The target is a DUF427 domain-containing protein from Arthrobacter.

Target sequence: MGVRIRDLLGRHLGELRYEPTAKRIRGMLDGQTLFDSRKALLVWEPRRVLPTYAVPVGDVSCELVPEASPPAEAGPDQPIELPDVATSAPLLSPTVPFRVHAGAGVALKARMPGSAAAAEAFRPDDADLRDYVIFSFDSLDAWLEEDEEIIGHPRDPYWRVDRRRSSLEVELRLDGHTLASTNRPLLVFETMLPVRYYFPADAVRVTLVPSETRSICPYKGRARYWNVELPEKTYPDLAWTYAEPFIETADLQGLVCFYEERADLLLDGVPQPRRRTPWS

Starting minibinder sequence: GYLFLFGSDDGEPSELGKKVAKKLKPLVEKALPDDPELRERAKAFVDRVARRANDDFLRLMAKHPEYLARKAIRYAKTGYFSQYFLAFLFSR

Folding the sequences together gives this model.
């Protein structure tokens, strides 16, 4: 009997997973380099879906001081579900702090000489990673892959963001209004995520008001958010645009995407049931 | 679930949201003693979280106030944060 790839991945999400990288990985804190390595590992701690980097202890240029308390959380604070995936353990959402570790190990504080700043790190009790230190991505000022600053988190080499032009007729409706309608959407197929429908700007049928909300995706680039203003009600941050996408996804530039799970979606005129996403 | 279910920008925070904001604002002030503009932006973000975040997120942050304070400061500095964090932050 065949095996769905997502179910294979789901069986191992409760385990520490790692993948060596040939990239030079540097981390910066308070104007100083904490580590500089070409022997880093991309690491997913048990029950985590997003990776960070671990580096060999010998490539670390900072003081590593054990934290006083062990990781407190064995339970699933704010767990997520992946649709249509059986997982071996409850998953930790990306918002769960780095200091929550499902695997055994020693939590560390990484300190630089002459600085009050400290980064969070973890030395897992694992035979393969015993000589490595995992660093919290968010506790550093900057991360470099080769000479380029990376943001958000390291890219997963097995995560895809496929964009395809389509003639599918897509309409979104909310509270009796058409939000957007087109027969030339850009469809975005992202690993483990439902399809997203990106509209040409001229296909939007409602007033979009700039929000001050900004986000960044390590795969797609920088996004600006829009409030959707209807005569009866304003929906904050209901839509986004990648005004400055990364070159790999340049075809997203200027297109508008909505959280369709909060609207009525029609595909070729056929109403769709509302979908679950990991974010809902 | 939905991403913007309550806590409009002009709504009242829940009791839990108020508790989280009360814990976090002193941490922001301690971390940014010499930059009042950045400090005020980070505190404004804390207030926004208090109004818009769901209770599960707020309970988690009440356990880890230093983490959310650091996120608020990073957002105030850069103007950006992870799309995944945004989705969970403002979801039910």
């Amino acid at each position: 009997m065949g095996v769905r790839i997502r179910d294979l991945l789901g069986r191992h999400l409760g385990e520490l997973r790692y993948e060596p990288t040939a990239k030079r990985i540097r981390g910066m804190l308070d104007g100083q380099t904490l580590f500089d390595s070409r022997k880093a590992l991309l690491v997913w701690e048990p029950r985590r879906v997003l990776p960070t980097y671990a580096v060999p202890v010998g490539d670390v240029s900072c003081e590593l001081v054990p934290e006083a308390s062990p990781p407190a959380e064995a339970g699933p604070d704010q767990p997520i579900e992946l649709p249509d995936v059986a997982t071996s353990a409850p998953l930790l959402s990306p918002t769960v702090p780095f200091r929550v570790h499902a695997g055994a190990g020693v939590a560390l504080k990484a300190r630089m000489p002459g600085s009050a700043a400290a980064a969070e790190a973890f030395r897992p009790d694992d035979a393969d990673l015993r000589d490595y230190v995992i660093f919290s991505f968010d506790s550093l000022d900057a991360w470099l892959e080769e000479d380029e600053e990376i943001i958000g988190h390291p890219r997963d080499p097995y995560w895809r963001v496929d964009r395809r032009r389509s003639s599918l007729e897509v309409e979104l409706r909310l509270d009796g209004h058409t939000l957007a309608s087109t027969n030339r959407p850009l469809l975005v197929f992202e690993t483990m995520l439902p399809v997203r429908y990106y509209f040409p700007a001229d296909a939007v049928r409602v007033t979009l008001v700039p929000s001050e909300t900004r986000s960044i995706c390590p795969y797609k680039g920088r996004a600006r958010y829009w409030n959707v203003e209807l005569p009866e009600k304003t929906y904050p941050d209901l839509a986004w645009t990648y005004a400055e996408p990364f070159i790999e996804t340049a075809d997203l530039q200027g297109l508008v995407c909505f959280y369709e799970e909060r609207a009525d979606l029609l595909l070729d005129g056929v109403p769709q049931p509302r979908r679950r996403t990991p974010w809902s | 679930g939905y991403l913007f279910l309550f806590g409009s920008d002009d709504g009242e925070p829940s009791e839990l949201g108020k508790k989280v904001a009360k814990k976090l604002k002193p941490l922001v002030e301690k971390a940014l003693p010499d930059d009042p503009e950045l400090r005020e932006r980070a505190k404004a973000f804390v207030d926004r979280v208090a109004r818009r975040a769901n209770d599960d997120f707020l309970r988690l942050m009440a356990k880890h106030p230093e983490y959310l304070a650091r996120k608020a400061i990073r957002y105030a500095k850069t103007g950006y944060f992870s799309q995944y964090f945004l989705a969970f932050l403002f979801s039910r």

All structures and binding effects here are computed estimates, and confirming them would take experiments.

## Variant 1: positions 57 and 74

The binder gets leucine in place of Phe57 and glutamine in place of Arg74. Phe57 rests on target Thr95, while Arg74 hydrogen-bonds to the backbone of target Asp138 and Leu140.

This variant looks like a worse binder in the predictions, so the starting design remains the baseline. The model cannot place it reliably. Glutamine may be too short to reach arginine's partners, but either replacement could be responsible.

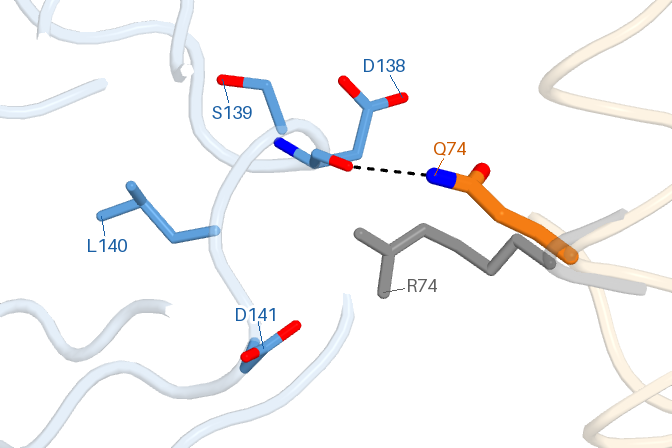
Glutamine in place of Arg74 near target Asp138 and Leu140, with the old side chain gray, the new one orange and target residues blue. Each close-up shows one of several predicted models, with close polar atoms joined by dashes; only those that persist from model to model count as bonds in the text.

## Variant 2: positions 57 and 80

Next come tryptophan in place of Phe57, on target Thr95, and arginine in place of Tyr80, which lies against target Arg214, Ser215, Ile216 and Arg222.

Put simply, the pair is predicted to make the binder stick much less tightly, and both are dropped. No trustworthy pose emerges. A positive charge between two target arginines is a plausible problem, as is tryptophan's bulk.

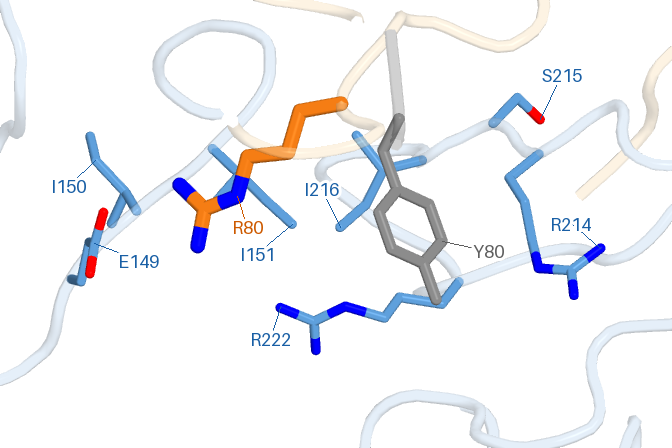
Arginine in place of Tyr80, overlaid on the earlier pose, near target Arg214, Ile216 and Arg222.

## Variant 3: positions 83 and 85

The binder's C-terminal helix takes lysine in place of Gln83 and tryptophan in place of Phe85. Gln83 hydrogen-bonds to target Tyr242, touches Cys217 and pairs backbones with Ile216. Phe85 contacts target Thr95.

In the model, this variant behaves as a binder equivalent to the baseline, which stays. Trp85 keeps the Thr95 contact. Lys83 gives up glutamine's contacts for a salt bridge to target Glu190 and a backbone hydrogen bond with Trp279, but sits near the like-charged Lys220. Gains and losses may cancel.

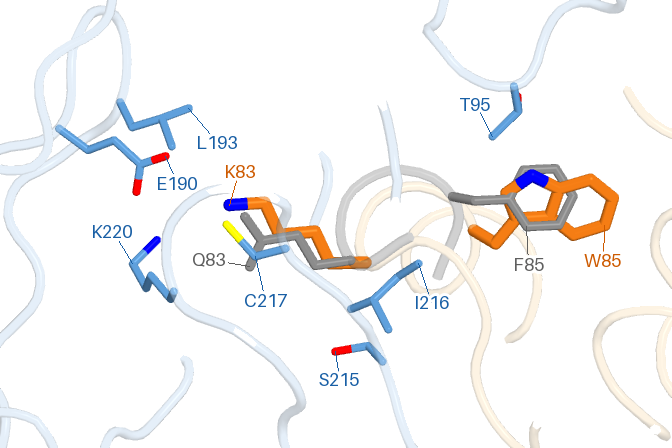
Lysine in place of Gln83 and tryptophan in place of Phe85, with target Thr95, Glu190 and Lys220.

## Variant 4: positions 57 and 83

Here we have asparagine in place of Phe57, against target Thr95, and glutamate in place of Gln83, against target Ile216, Cys217 and Tyr242.

Think of this as a predicted upgrade to binding, and the new baseline. Asn57 still touches Thr95 and now hydrogen-bonds to it. Glu83 keeps glutamine's contacts and adds a salt bridge to target Lys220, despite the nearby negative Glu190. Both find polar partners, so either could explain the gain.

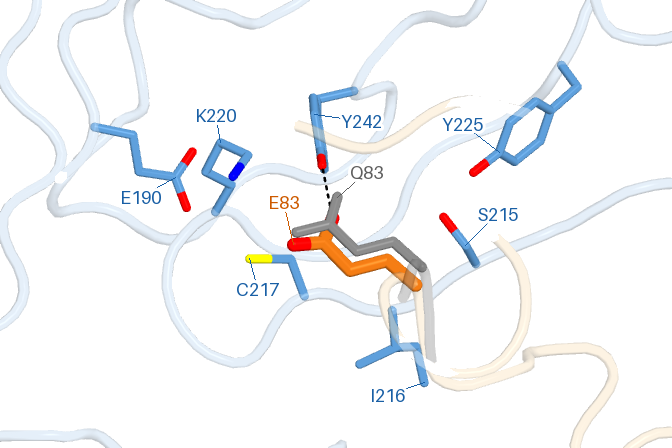
Glutamate in place of Gln83 among target Glu190, Ile216, Lys220 and Tyr242.

## Variant 5: positions 60 and 86

This variant has phenylalanine in place of Leu60 and glutamate in place of Leu86. Leu60 nestles against target Gln78, Thr95, Val96 and Pro97, while Leu86 only grazes target Thr213 and Arg214.

The pair sharply weakens predicted binding and is discarded. Without a dependable pose, I can only suggest that the ring crowds leucine's site or that a charge is unwelcome at 86.

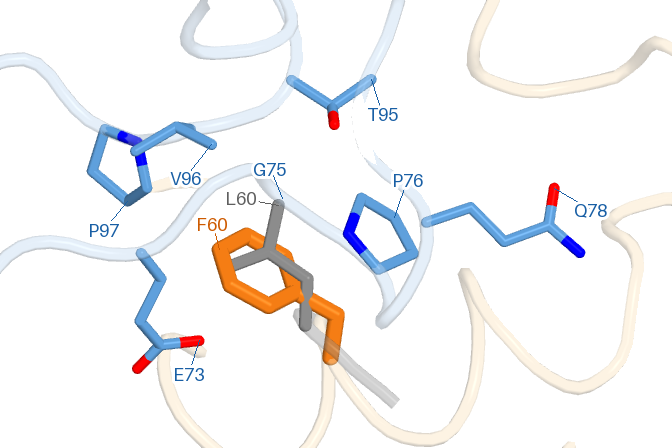
Phenylalanine in place of Leu60 beside target Gln78, Thr95, Val96 and Pro97.

## Variant 6: positions 75 and 85

Now take tryptophan in place of Tyr75 and glutamine in place of Phe85. Tyr75 hydrogen-bonds to the backbone of target Glu212 and Arg214, and Phe85 sits on target Thr95.

Grafting these onto the baseline loosens its modelled grip, so neither stays. Trp75, lacking the hydroxyl, finds no lasting contact. Gln85 hydrogen-bonds to target Asp138 and the Pro94 backbone, which apparently cannot repay losing the tyrosine bonds and the ring's packing.

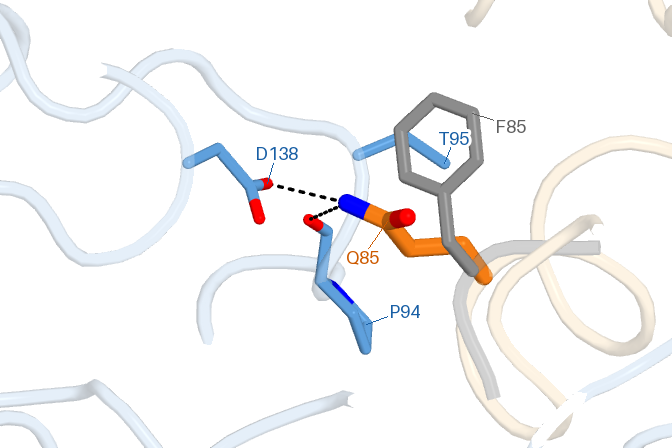
Glutamine in place of Phe85 near target Pro94, Thr95 and Asp138.

## Variant 7: positions 52, 64, 85 and 87

The replacements are glutamine in place of Arg52, tryptophan in place of His64, leucine in place of Phe85 and isoleucine in place of Ala87. Arg52 forms a salt bridge with target Asp237, and the others touch target Pro97, Thr95 and Trp279, respectively.

The variant looks like a poorer binder computationally, and the baseline holds. Trp64 spreads onto target Pro70, Ala74 and Val100, Leu85 shifts to Pro94, and Ile87 stays on Trp279. However, the salt bridge disappears, as does binder Asn57's hydrogen bond. Those losses may outweigh the extra packing.

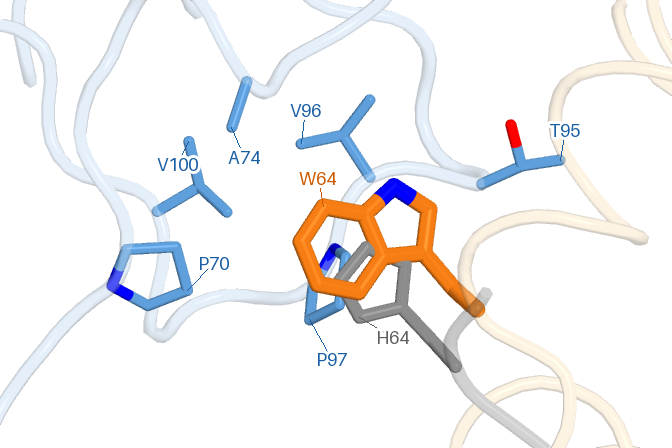
Tryptophan in place of His64 among target Pro70, Ala74, Pro97 and Val100.

## Variant 8: positions 6 and 70

The binder receives tyrosine in place of Phe6 and glutamine in place of Arg70. Phe6 lies against target Tyr235, Leu238, Tyr259 and Arg262, and Arg70 pairs with target Glu120.

Put simply, it is expected to stick about as before, so the baseline is unchanged. Tyr6 has no stable contact, and Gln70 merely brushes target Asp138 and Ser139. The old interactions seem dispensable, or small gains elsewhere compensate.

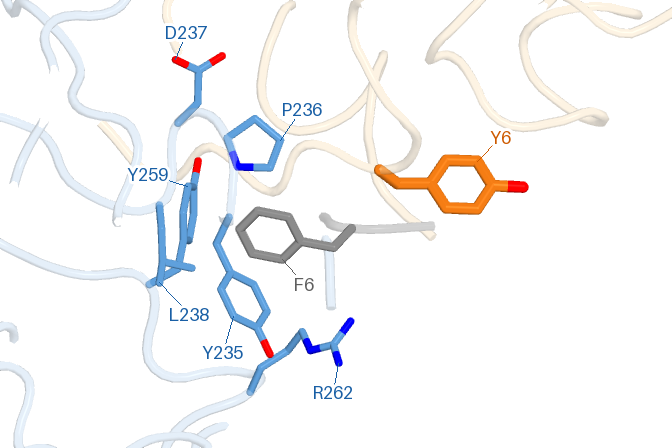
Tyrosine in place of Phe6 near target Tyr235, Leu238, Tyr259 and Arg262.

## Variant 9: positions 5 and 6

Tyrosine in place of Phe6 returns, now with glycine in place of Leu5. Leu5 has no consistent target contact, while Phe6 occupies the patch around target Tyr235.

This variant behaves as an improved binder in the model and becomes the baseline. Neither new residue engages the target steadily, though binder Leu86 now contacts target Thr213 and Tyr225. Glycine might let the N-terminal loop relax, but the contacts don't really explain the result.

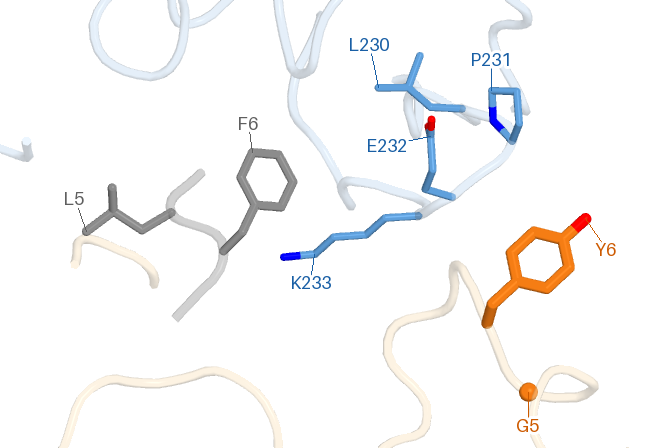
Glycine in place of Leu5 and tyrosine in place of Phe6, with the old binder overlaid on the new pose, near target Leu230 through Lys233.

## Variant 10: positions 60 and 88

Consider phenylalanine in place of Leu60 and tryptophan in place of Phe88. Leu60 covers target Thr95 through Pro97, and Phe88 fits among target Ile80, Pro94, Pro278 and Trp279.

Think of this as a large predicted downgrade, with nothing carried forward. Phe60 slides toward target Gly75 and Pro76, keeping Pro97, and Trp88 trades its cluster for Thr95 alone. Binder Asn57 also loses Thr95. The larger side chains probably don't fit these sites.

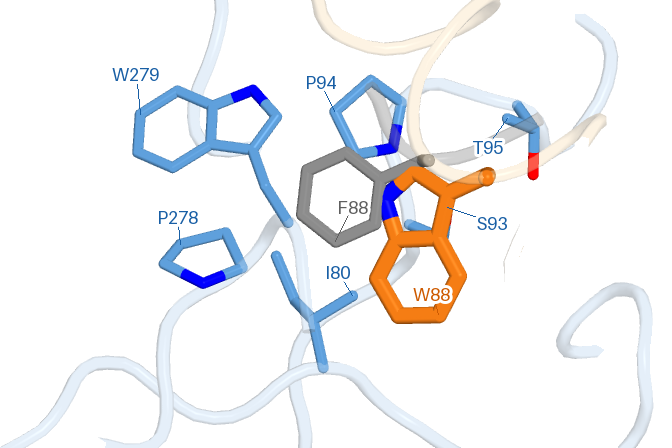
Tryptophan in place of Phe88 near target Ile80, Pro94, Thr95, Pro278 and Trp279.

## Variant 11: positions 67 and 81

This one uses phenylalanine in place of Tyr67, which touches target Pro97, and isoleucine in place of Phe81, whose backbone hydrogen-bonds to target Arg214 and Ile216.

The pair strengthens computed binding and joins the baseline. Phe67 extends across target Thr95, Val96 and Pro97, perhaps settling better on this largely nonpolar stretch without a hydroxyl. Ile81 preserves the backbone pairing, which suits a β-branched residue that favors extended conformations. Their separate contributions are unknown.

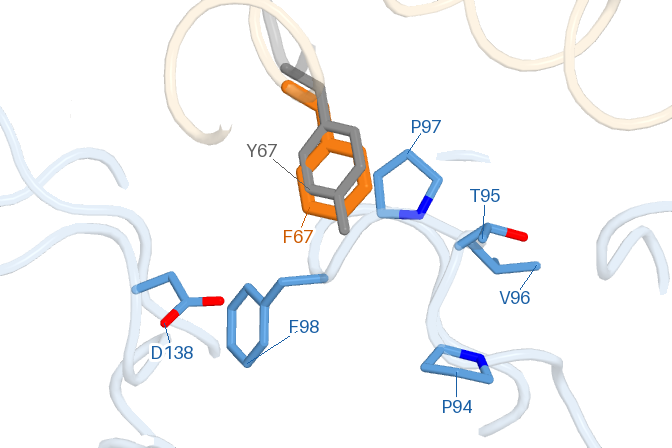
Phenylalanine in place of Tyr67 against target Thr95, Val96 and Pro97.

## Variant 12: positions 71, 74, 75 and 79

Here the binder has glutamate in place of Lys71, tyrosine in place of Arg74, histidine in place of Tyr75 and leucine in place of Gly79. Lys71 forms a salt bridge with target Asp138. Arg74 and Tyr75 hydrogen-bond to the backbone of target Leu140 and Arg214, respectively, and Gly79 skims Arg214.

Grafting these on greatly loosens the predicted grip, so all are left behind. The model finds no convincing arrangement. Glu71 would likely repel Asp138, and the backbone bonds may be lost too.

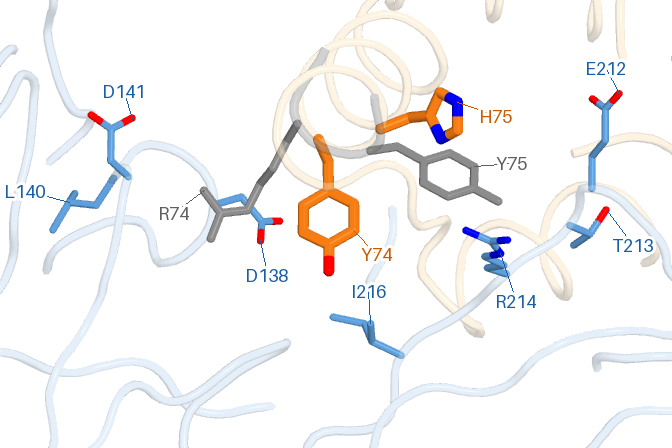
Tyrosine in place of Arg74 and histidine in place of Tyr75, near target Asp138, Leu140 and Arg214.

## Variant 13: positions 6, 14, 44 and 82

This set is leucine in place of Tyr6, threonine in place of Ser14, lysine in place of Ala44 and aspartate in place of Ser82. Tyr6 by now touches target Pro236, and Ser82 lightly meets target Ser215 and Ile216. The other two have no persistent contacts.

The variant looks like a better binder by prediction and becomes the baseline. Lys44 forms a salt bridge with target Glu212. Asp82 lies against target Gly152 and hydrogen-bonds to both the backbone and side chain of His153. Leu6 and Thr14 make no regular contact, so the new polar interactions are the likelier explanation.

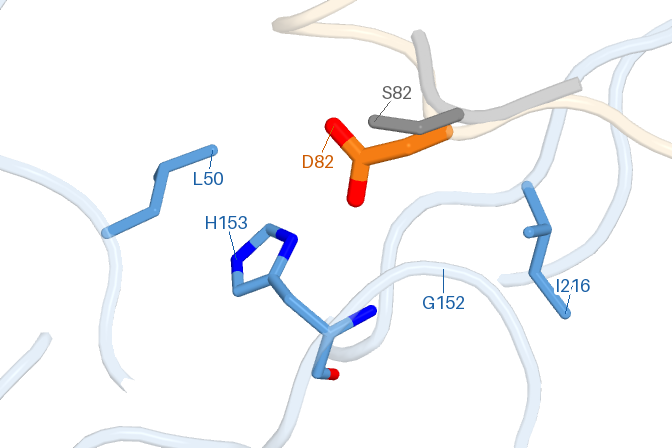
Aspartate in place of Ser82 beside target Gly152 and His153.

## Variant 14: positions 85 and 88

The binder takes leucine in place of Phe85, on target Pro94 and Thr95, and threonine in place of Phe88, among target Ile80, Pro94, Pro278 and Trp279.

Put simply, it is predicted to stick far less tightly, and the baseline stands. Leu85 keeps both partners, but Thr88 reaches only Pro94 and Thr95. Threonine is probably too small and polar to fill the ring's space.

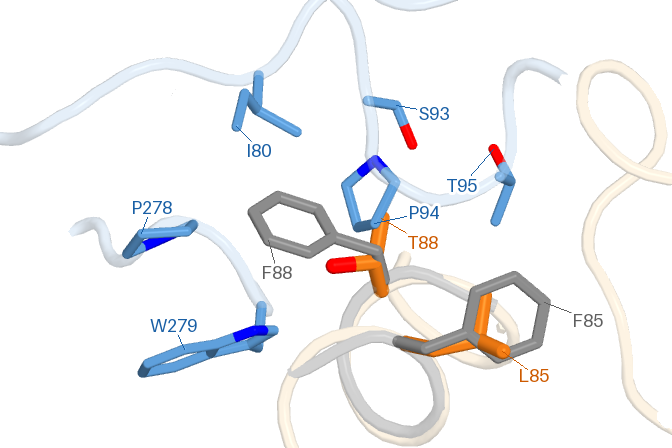
Leucine in place of Phe85 and threonine in place of Phe88, near target Ile80, Pro94, Pro278 and Trp279.

## What the target wants

Variant 13 is the best overall, with a confidently modelled interface and far better predicted binding than the start. It carries Gly5, Leu6, Thr14, Lys44, Asn57, Phe67, Ile81, Asp82 and Glu83.

Final sequence: GYLFGLGSDDGEPTELGKKVAKKLKPLVEKALPDDPELRERAKKFVDRVARRANDDNLRLMAKHPEFLARKAIRYAKTGYIDEYFLAFLFSR

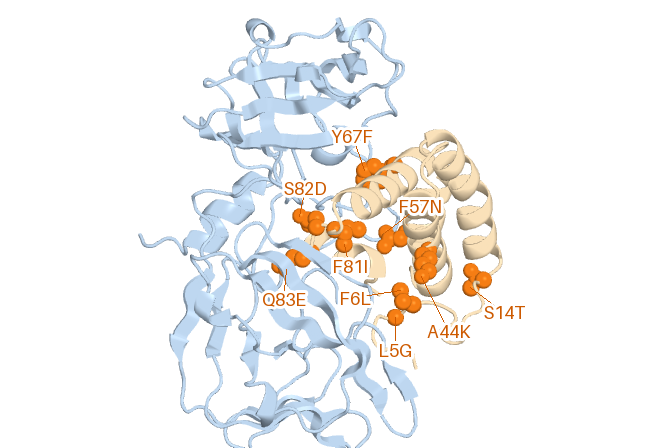
The final complex, with the target pale blue, the binder pale orange and side chains that differ from the start as orange spheres.

Since replacements came in groups, individual preferences are inferences. The predictions favor well-fitted nonpolar side chains along target Pro94 through Pro97: binder Leu60, Phe67 and an aromatic ring at 85, with Asn57 hydrogen-bonding to Thr95. They also favor Phe88 against target Ile80, Pro278 and Trp279.

Binder residues 81 and 83 pair backbones with the target's Arg214 to Ile216 strand, flanked by Tyr75 and Tyr80. Around this, the predictions favor complementary polar groups: binder Glu83 for target Lys220, Asp82 for His153, Lys44 for Glu212, Arg52 for Asp237, Lys71 for Asp138 and Arg74 for the Leu140 backbone.

Positions 6 and 70 look more forgiving. The modelled results argue against extra bulk at 60, a much larger or smaller residue at 88, removing Arg74 or Tyr75, and putting like charges opposite the target at 71 or 80.